Mutations in a helical minibinder against flavodoxin

A loop methionine set among acidic residues marks the binding site on flavodoxin from Eremococcus coleocola, which also presents a leucine and several aromatic rings. All structures and effects described here are computed, and none has been confirmed by experiment.

Target sequence: MHKALIIYSSLTGNTAQIADILADELEDRQIDVIILDAMEADPVDLLEYDIICIGSYTFGNDAEIPDEMLDYYEEIATMDLSGKPFGVFGSGDDYYPKFATVVDDFEAQLIKSGAIKVAPGVKTNIAPDTEEELEAIQTLAQALADYFK

Starting binder: RKEKFYLSEKNKKKAEELEEVLEEEFEKAIKEIEKSDDDDEKDKHKIRQVLMDVIHEFFKEIRKHIPDKKEYKQLMLLLREAFQKLQKKYGI

The 92-residue binder meets the target through its second and third helices. Each step applies several binder mutations to the baseline, the best design so far, so explanations are inferences and no single mutation's effect is isolated.

Step 1. Here isoleucine in place of Met52, alanine for Lys69, serine for Lys73 and arginine for Gln84 are examined. Predicted binding is diminished. Ile52 no longer reaches target Tyr57, and the salt bridges from both lysines to target Asp42, Asp71 and Glu75 disappear. An added hydrogen bond from Arg84 to the target backbone apparently cannot compensate.

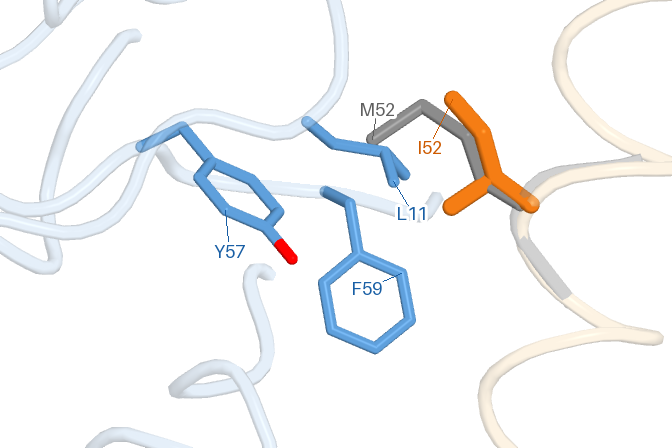
Isoleucine in place of Met52 near target Leu11, Tyr57 and Phe59, with the old side chain gray, the new one orange and target residues blue. These views use one predicted model apiece and draw its polar contacts as dashes; the description keeps to bonds found in a majority of the models.

Step 2. Alanine in place of Arg1, proline for Met52, lysine for binder Phe59 and alanine for Arg63 appear to impair modelled binding severely. No reliable placement of the binder emerges. Proline may disrupt helix 2, while lysine puts a charge where a ring lay against target Met39.

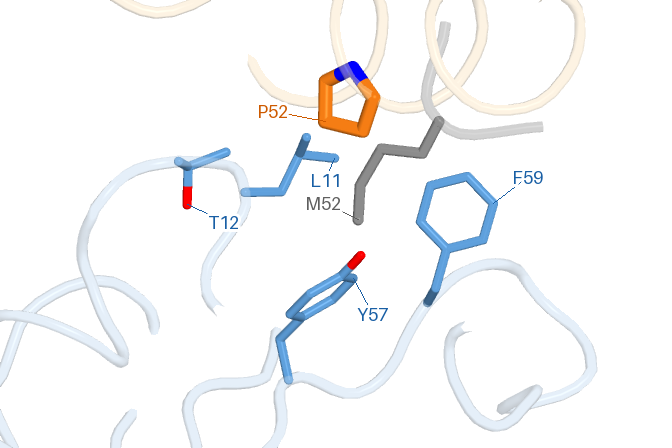
Proline in place of Met52, with target Leu11, Thr12, Tyr57 and Phe59.

Step 3. Following asparagine in place of Asp53, glutamate for Lys69 and glutamine for Arg80, the complex shows impaired predicted binding. Glu69 faces target Asp42 and Asp71 with like charge. Gln80 stays against target Leu11 and Met39 but loses arginine's salt bridge to Asp37 and hydrogen bond to Ser9.

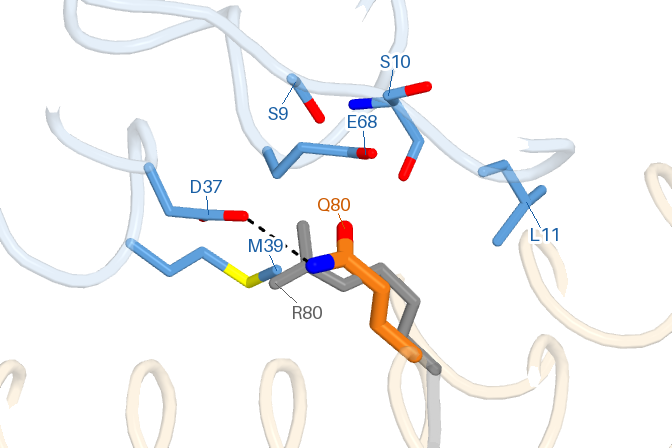
Glutamine in place of Arg80, with target Ser9, Leu11, Asp37 and Met39.

Step 4. Here tyrosine in place of binder Phe59, glutamate for Arg80 and leucine for Phe83 are examined. Computed binding is greatly diminished. Tyr59 and Leu83 retain their predecessors' packing, so the likelier cause is Glu80, which turns attraction to target Asp37 into repulsion.

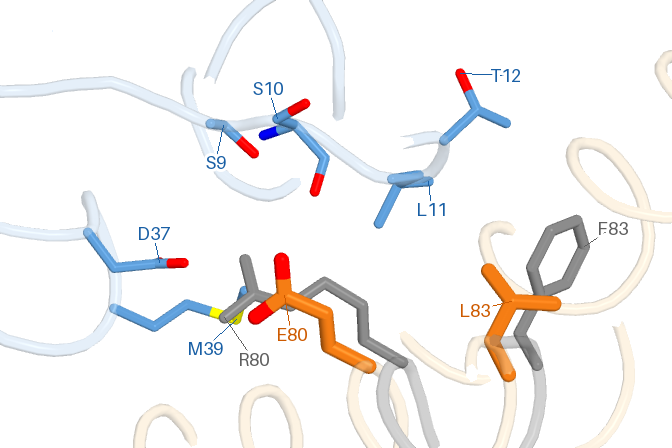
Glutamate in place of Arg80 and leucine for Phe83, with target Leu11, Asp37 and Met39.

Step 5. Methionine in place of Lys69, glutamate for Leu77, glutamine for Arg80 and alanine for Phe83 appear to impair predicted binding sharply. The binder shifts on the target. Helix 3 loses the salt bridges at 69 and 80, and positions 77 and 83 no longer touch target Met39 and Leu11, respectively.

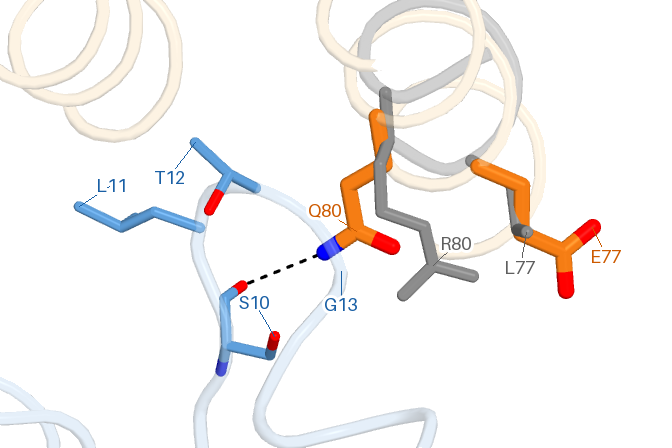
Glutamine in place of Arg80 and glutamate for Leu77 near target Ser10, Leu11 and Thr12, with the old binder laid onto the new pose.

Step 6. Following phenylalanine in place of Lys2, asparagine for Lys46, phenylalanine for Lys73 and methionine for Phe83, modelled binding is weaker. Phe73 rests on target Met39 and Glu68 but cannot reproduce lysine's bonds to Asp42 and the Ala41 backbone. Met83 still meets target Leu11, and positions 2 and 46 make little or no contact.

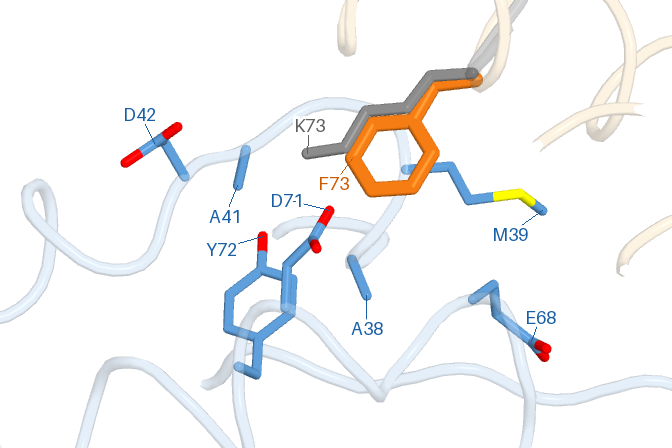
Phenylalanine in place of Lys73, with target Met39, Ala41, Asp42 and Glu68.

Step 7. Here isoleucine in place of Asp53, tyrosine for His56 and histidine for Lys73 are examined. Predicted binding falls steeply. Ile53 gains packing on target Phe59, but the bulkier Tyr56 forfeits hydrogen bonds to the target Tyr57 and Asp67 side chains. His73, shorter and mostly neutral, forms no salt bridge with target Asp42.

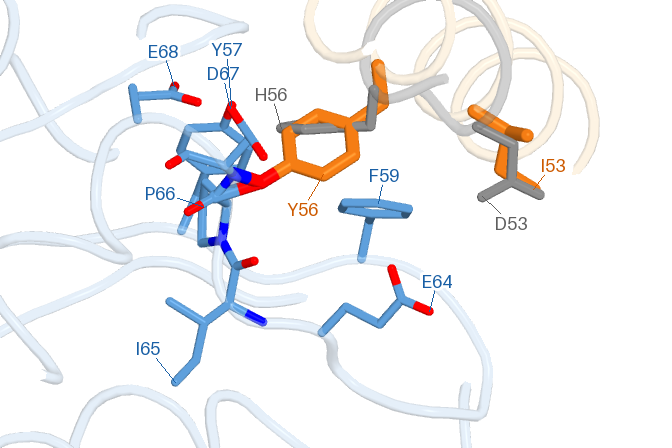
Tyrosine in place of His56 and isoleucine for Asp53, with target Tyr57, Phe59, Pro66 and Asp67.

Step 8. Serine in place of Lys2, leucine for Phe5, arginine for Lys60 and histidine for Phe83 appear to impair computed binding. Positions 2 and 5 lie outside the interface, and Arg60 pairs with target Glu64 as well as Asp67. His83 still touches target Leu11, though its polar ring may suit leucine less well. The contacts offer no clear explanation.

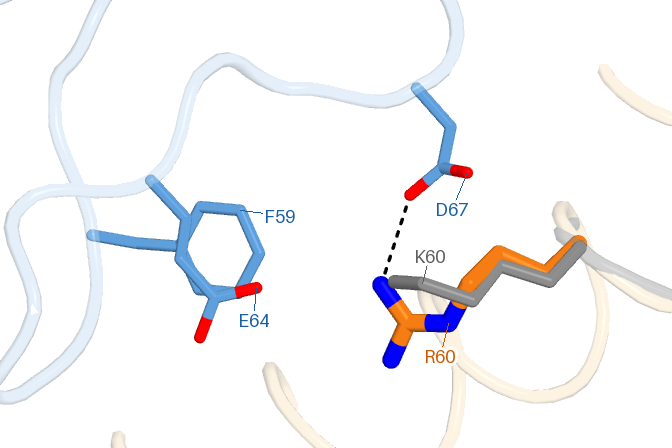
Arginine in place of Lys60, with target Phe59, Glu64 and Asp67.

Step 9. Following aspartate in place of Met52, glutamine for Lys60 and serine for Phe83, predicted binding is greatly impaired. The binder finds no dependable position. Met52 formerly lay among target Leu11, Tyr57 and Phe59, where burying a carboxylate is probably costly, and the other mutations remove a positive charge and a nonpolar ring.

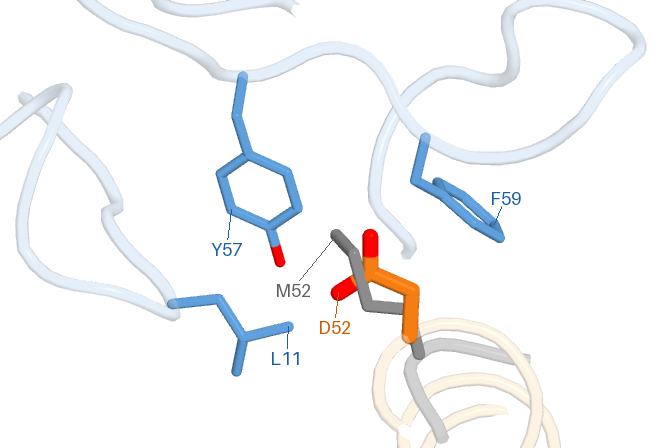
Aspartate in place of Met52, with target Leu11, Tyr57 and Phe59.

Step 10. Here tyrosine in place of His45, methionine for Leu77 and glutamate for Gln84 are examined. Modelled binding is much diminished. Met77 extends its packing from target Met39 to Glu40, but Tyr45 loses the hydrogen bond to target Asp93. Glu84, unable to donate a hydrogen bond, releases the target Leu11 backbone.

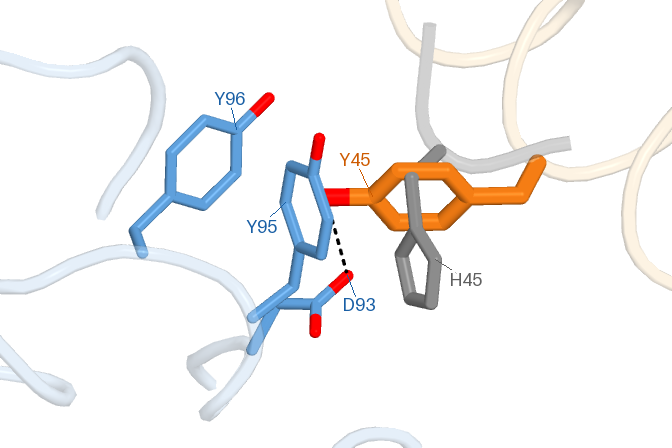
Tyrosine in place of His45, with target Asp93, Tyr95 and Tyr96.

Step 11. Glutamate in place of Asp53, glutamine for His56, arginine for Lys60 and methionine for Leu77 appear to improve predicted binding. Glu53 lies against target Phe59, without aspartate's close approach to Glu64. Gln56 keeps hydrogen bonds to target Tyr57 and the Asp67 backbone, and exchanges the Asp67 side chain for Glu68. Met77 again spans target Met39 and Glu40. Binder Arg63 takes over the salt bridge to target Asp67, which Arg60 merely touches. All four mutations enter the baseline.

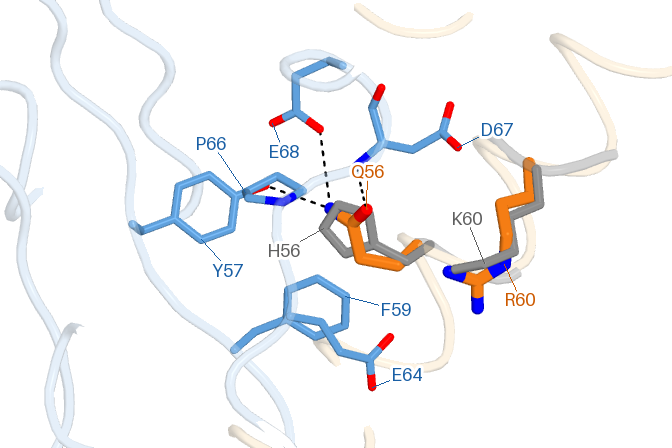
Glutamine in place of His56 and arginine for Lys60, with target Tyr57, Phe59, Asp67 and Glu68.

Step 12. Following glutamate in place of His45, isoleucine for Gln56, isoleucine for Met77 and arginine for Phe83, computed binding is far weaker. Glu45 withdraws from target Asp93, and nonpolar Ile56 loses all of glutamine's hydrogen bonds. Ile77 preserves its packing, while Arg83 trades packing on target Leu11 for a hydrogen bond to its backbone.

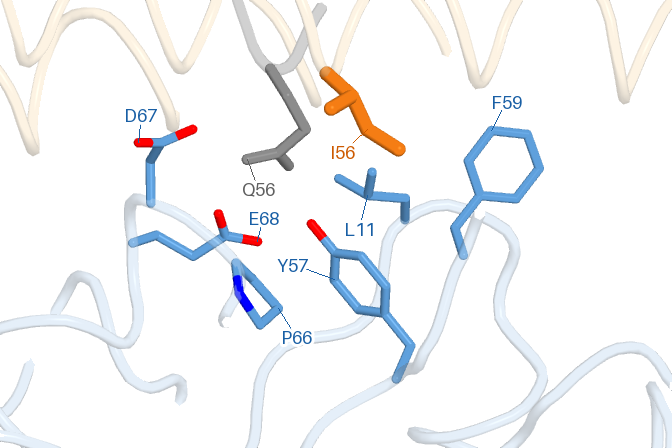
Isoleucine in place of Gln56, with target Leu11, Tyr57, Phe59, Asp67 and Glu68.

Step 13. Here leucine in place of Gln49, leucine for Lys69 and tyrosine for Lys73 are examined. Predicted binding is heavily diminished. Leu49 exchanges hydrogen bonds to target Asn61 and Tyr96 for extra aromatic packing. Both lysines' salt bridges vanish, and one hydrogen bond from Tyr73 to target Asp71 seems a poor substitute.

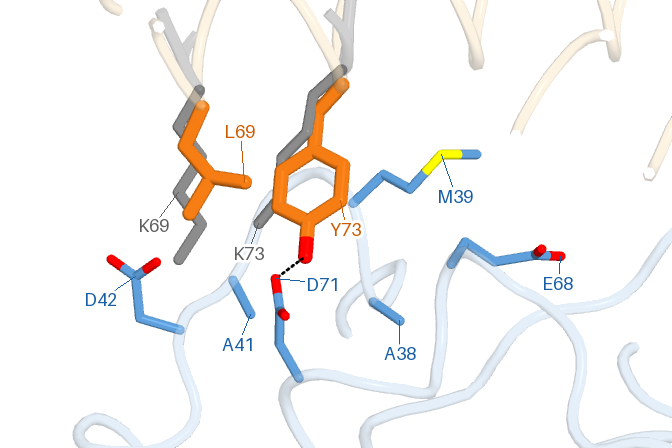
Tyrosine in place of Lys73 and leucine for Lys69, with target Met39, Asp42 and Asp71.

Step 14. Lysine in place of Glu53, glutamate for Arg60 and glutamine for Arg80 appear to impair modelled binding severely. Lys53 only grazes target Phe59, Glu60 brings negative charge toward target Asp67, and Gln80 again gives up the salt bridge to target Asp37.

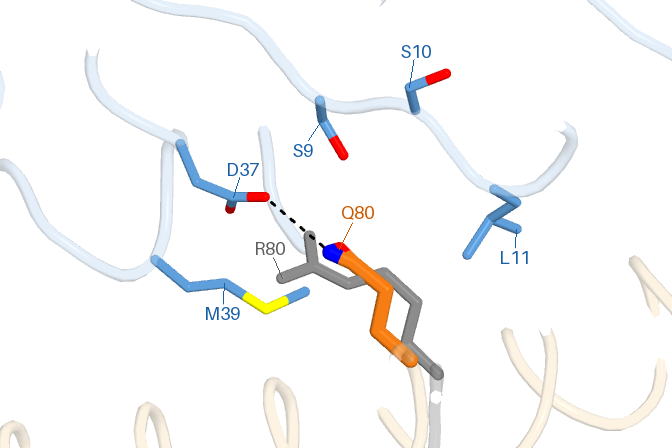
Glutamine in place of Arg80, with target Leu11, Asp37 and Met39.

Step 15. Following lysine in place of Glu16, isoleucine for Lys42, alanine for Gln49 and tyrosine for binder Phe59, predicted binding is essentially unchanged. Position 16 makes no steady contact, Ile42 still meets target Tyr95, and Tyr59 keeps the same neighbors. Hydrogen bonds at 49 and the polar contacts of Lys73 are lost without evident cost, which the contacts do not explain. The baseline is retained.

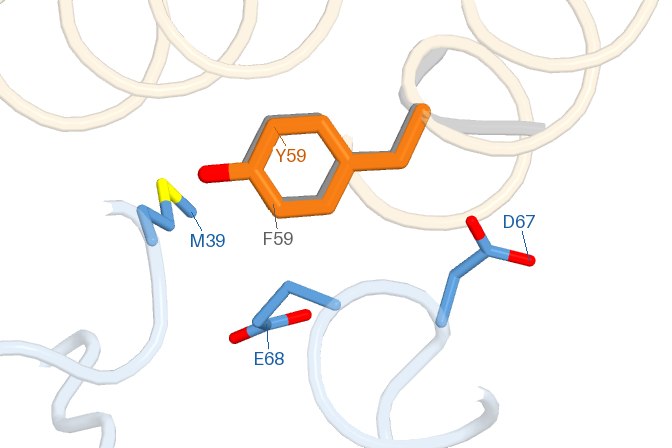
Tyrosine in place of binder Phe59, with target Met39, Asp67 and Glu68.

Step 16. Here leucine in place of Lys2, tyrosine for Met52, serine for Met77 and isoleucine for Gln84 are examined. Computed binding is diminished. Tyr52 keeps methionine's three partners, though it may fit them less easily. Ser77 falls short of target Glu40, and Leu2 and Ile84 lose hydrogen bonds to the target backbone at Glu40 and Leu11, respectively.

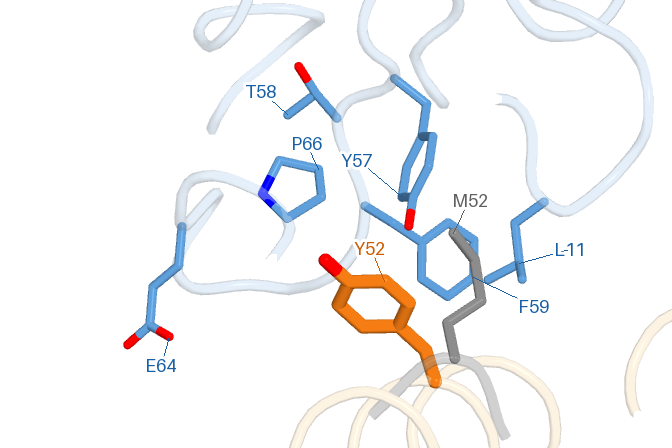
Tyrosine in place of Met52, with target Leu11, Tyr57 and Phe59.

Step 17. Methionine in place of Lys42, arginine for His45 and arginine for Lys69 appear to improve predicted binding. Met42 maintains packing on target Tyr95. Arg45 replaces histidine's hydrogen bond to target Asp93 with salt bridges to Asp93 and Asp94, and rests on Ile126. Arg69 engages target Glu75 alongside Asp42 and Asp71. Long, positive side chains seem to suit both acidic clusters, and all three mutations join the baseline.

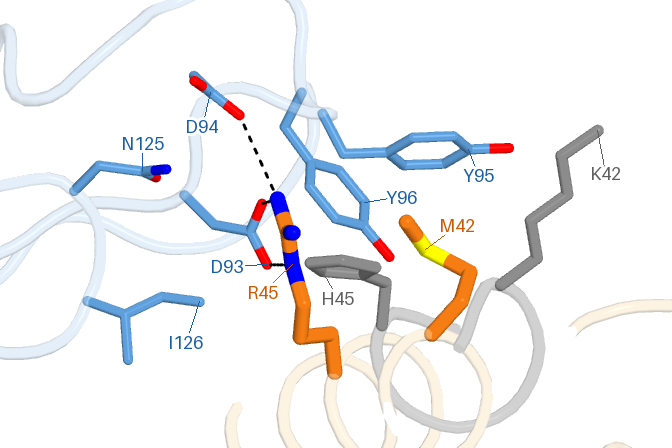
Arginine in place of His45 and methionine for Lys42, with target Asp93, Asp94, Tyr95 and Ile126.

Step 18. Following glutamate in place of Arg45, glutamine for Arg63 and tyrosine for Phe83, modelled binding is greatly impaired. Glu45 loses both salt bridges and sits beside the like charge of target Asp93. Gln63 still contacts target Asp67, but without charge pairing. Packing of Tyr83 on target Leu11 apparently recovers little.

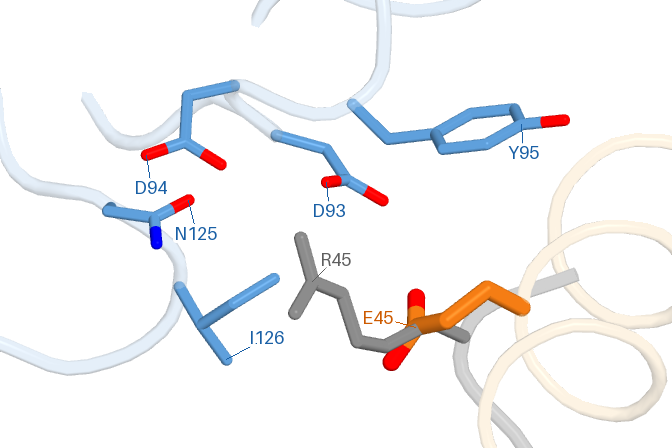
Glutamate in place of Arg45, with target Asp93, Asp94 and Ile126.

The best design combines the mutations of steps 11 and 17, has a confidently modelled interface and is predicted to bind better than the starting binder.

Final binder: RKEKFYLSEKNKKKAEELEEVLEEEFEKAIKEIEKSDDDDEMDKRKIRQVLMEVIQEFFREIRKHIPDRKEYKQLMMLLREAFQKLQKKYGI

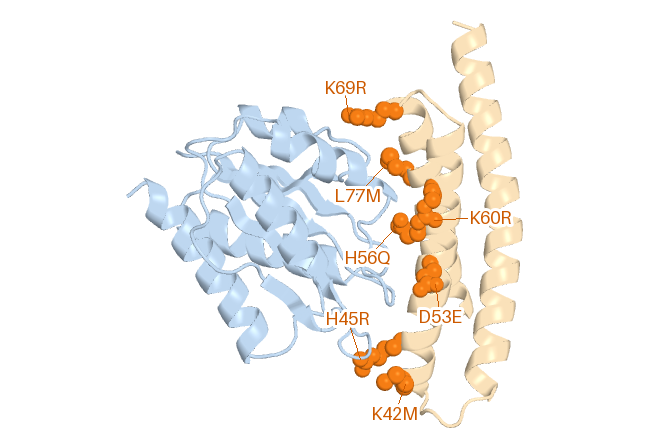
The final complex, with the target pale blue, the binder pale orange and side chains that differ from the start as orange spheres.

The predictions favor a nonpolar center ringed by positive charge. Binder Met52 and Ile55 cover target Leu11, with Met52 also reaching Tyr57 and Phe59, while binder Phe59, Met76 and Met77 surround target Met39. Basic residues answer the target's acids: Arg45 at Asp93 and Asp94, Arg60 and Arg63 at Glu64 and Asp67, Arg69 and Lys73 around Asp42 and Asp71, and Arg80 at Asp37. Glutamine supplies hydrogen bonds at binder positions 56 and 84, whereas position 42 accepts nonpolar residues and 59 tolerates tyrosine.

With the caution that mutations always come in groups, the predictions disfavor acidic residues at binder positions 45, 60, 69 and 80, proline or aspartate at 52, tyrosine or isoleucine at 56, and uncharged replacements for the basic residues of helix 3.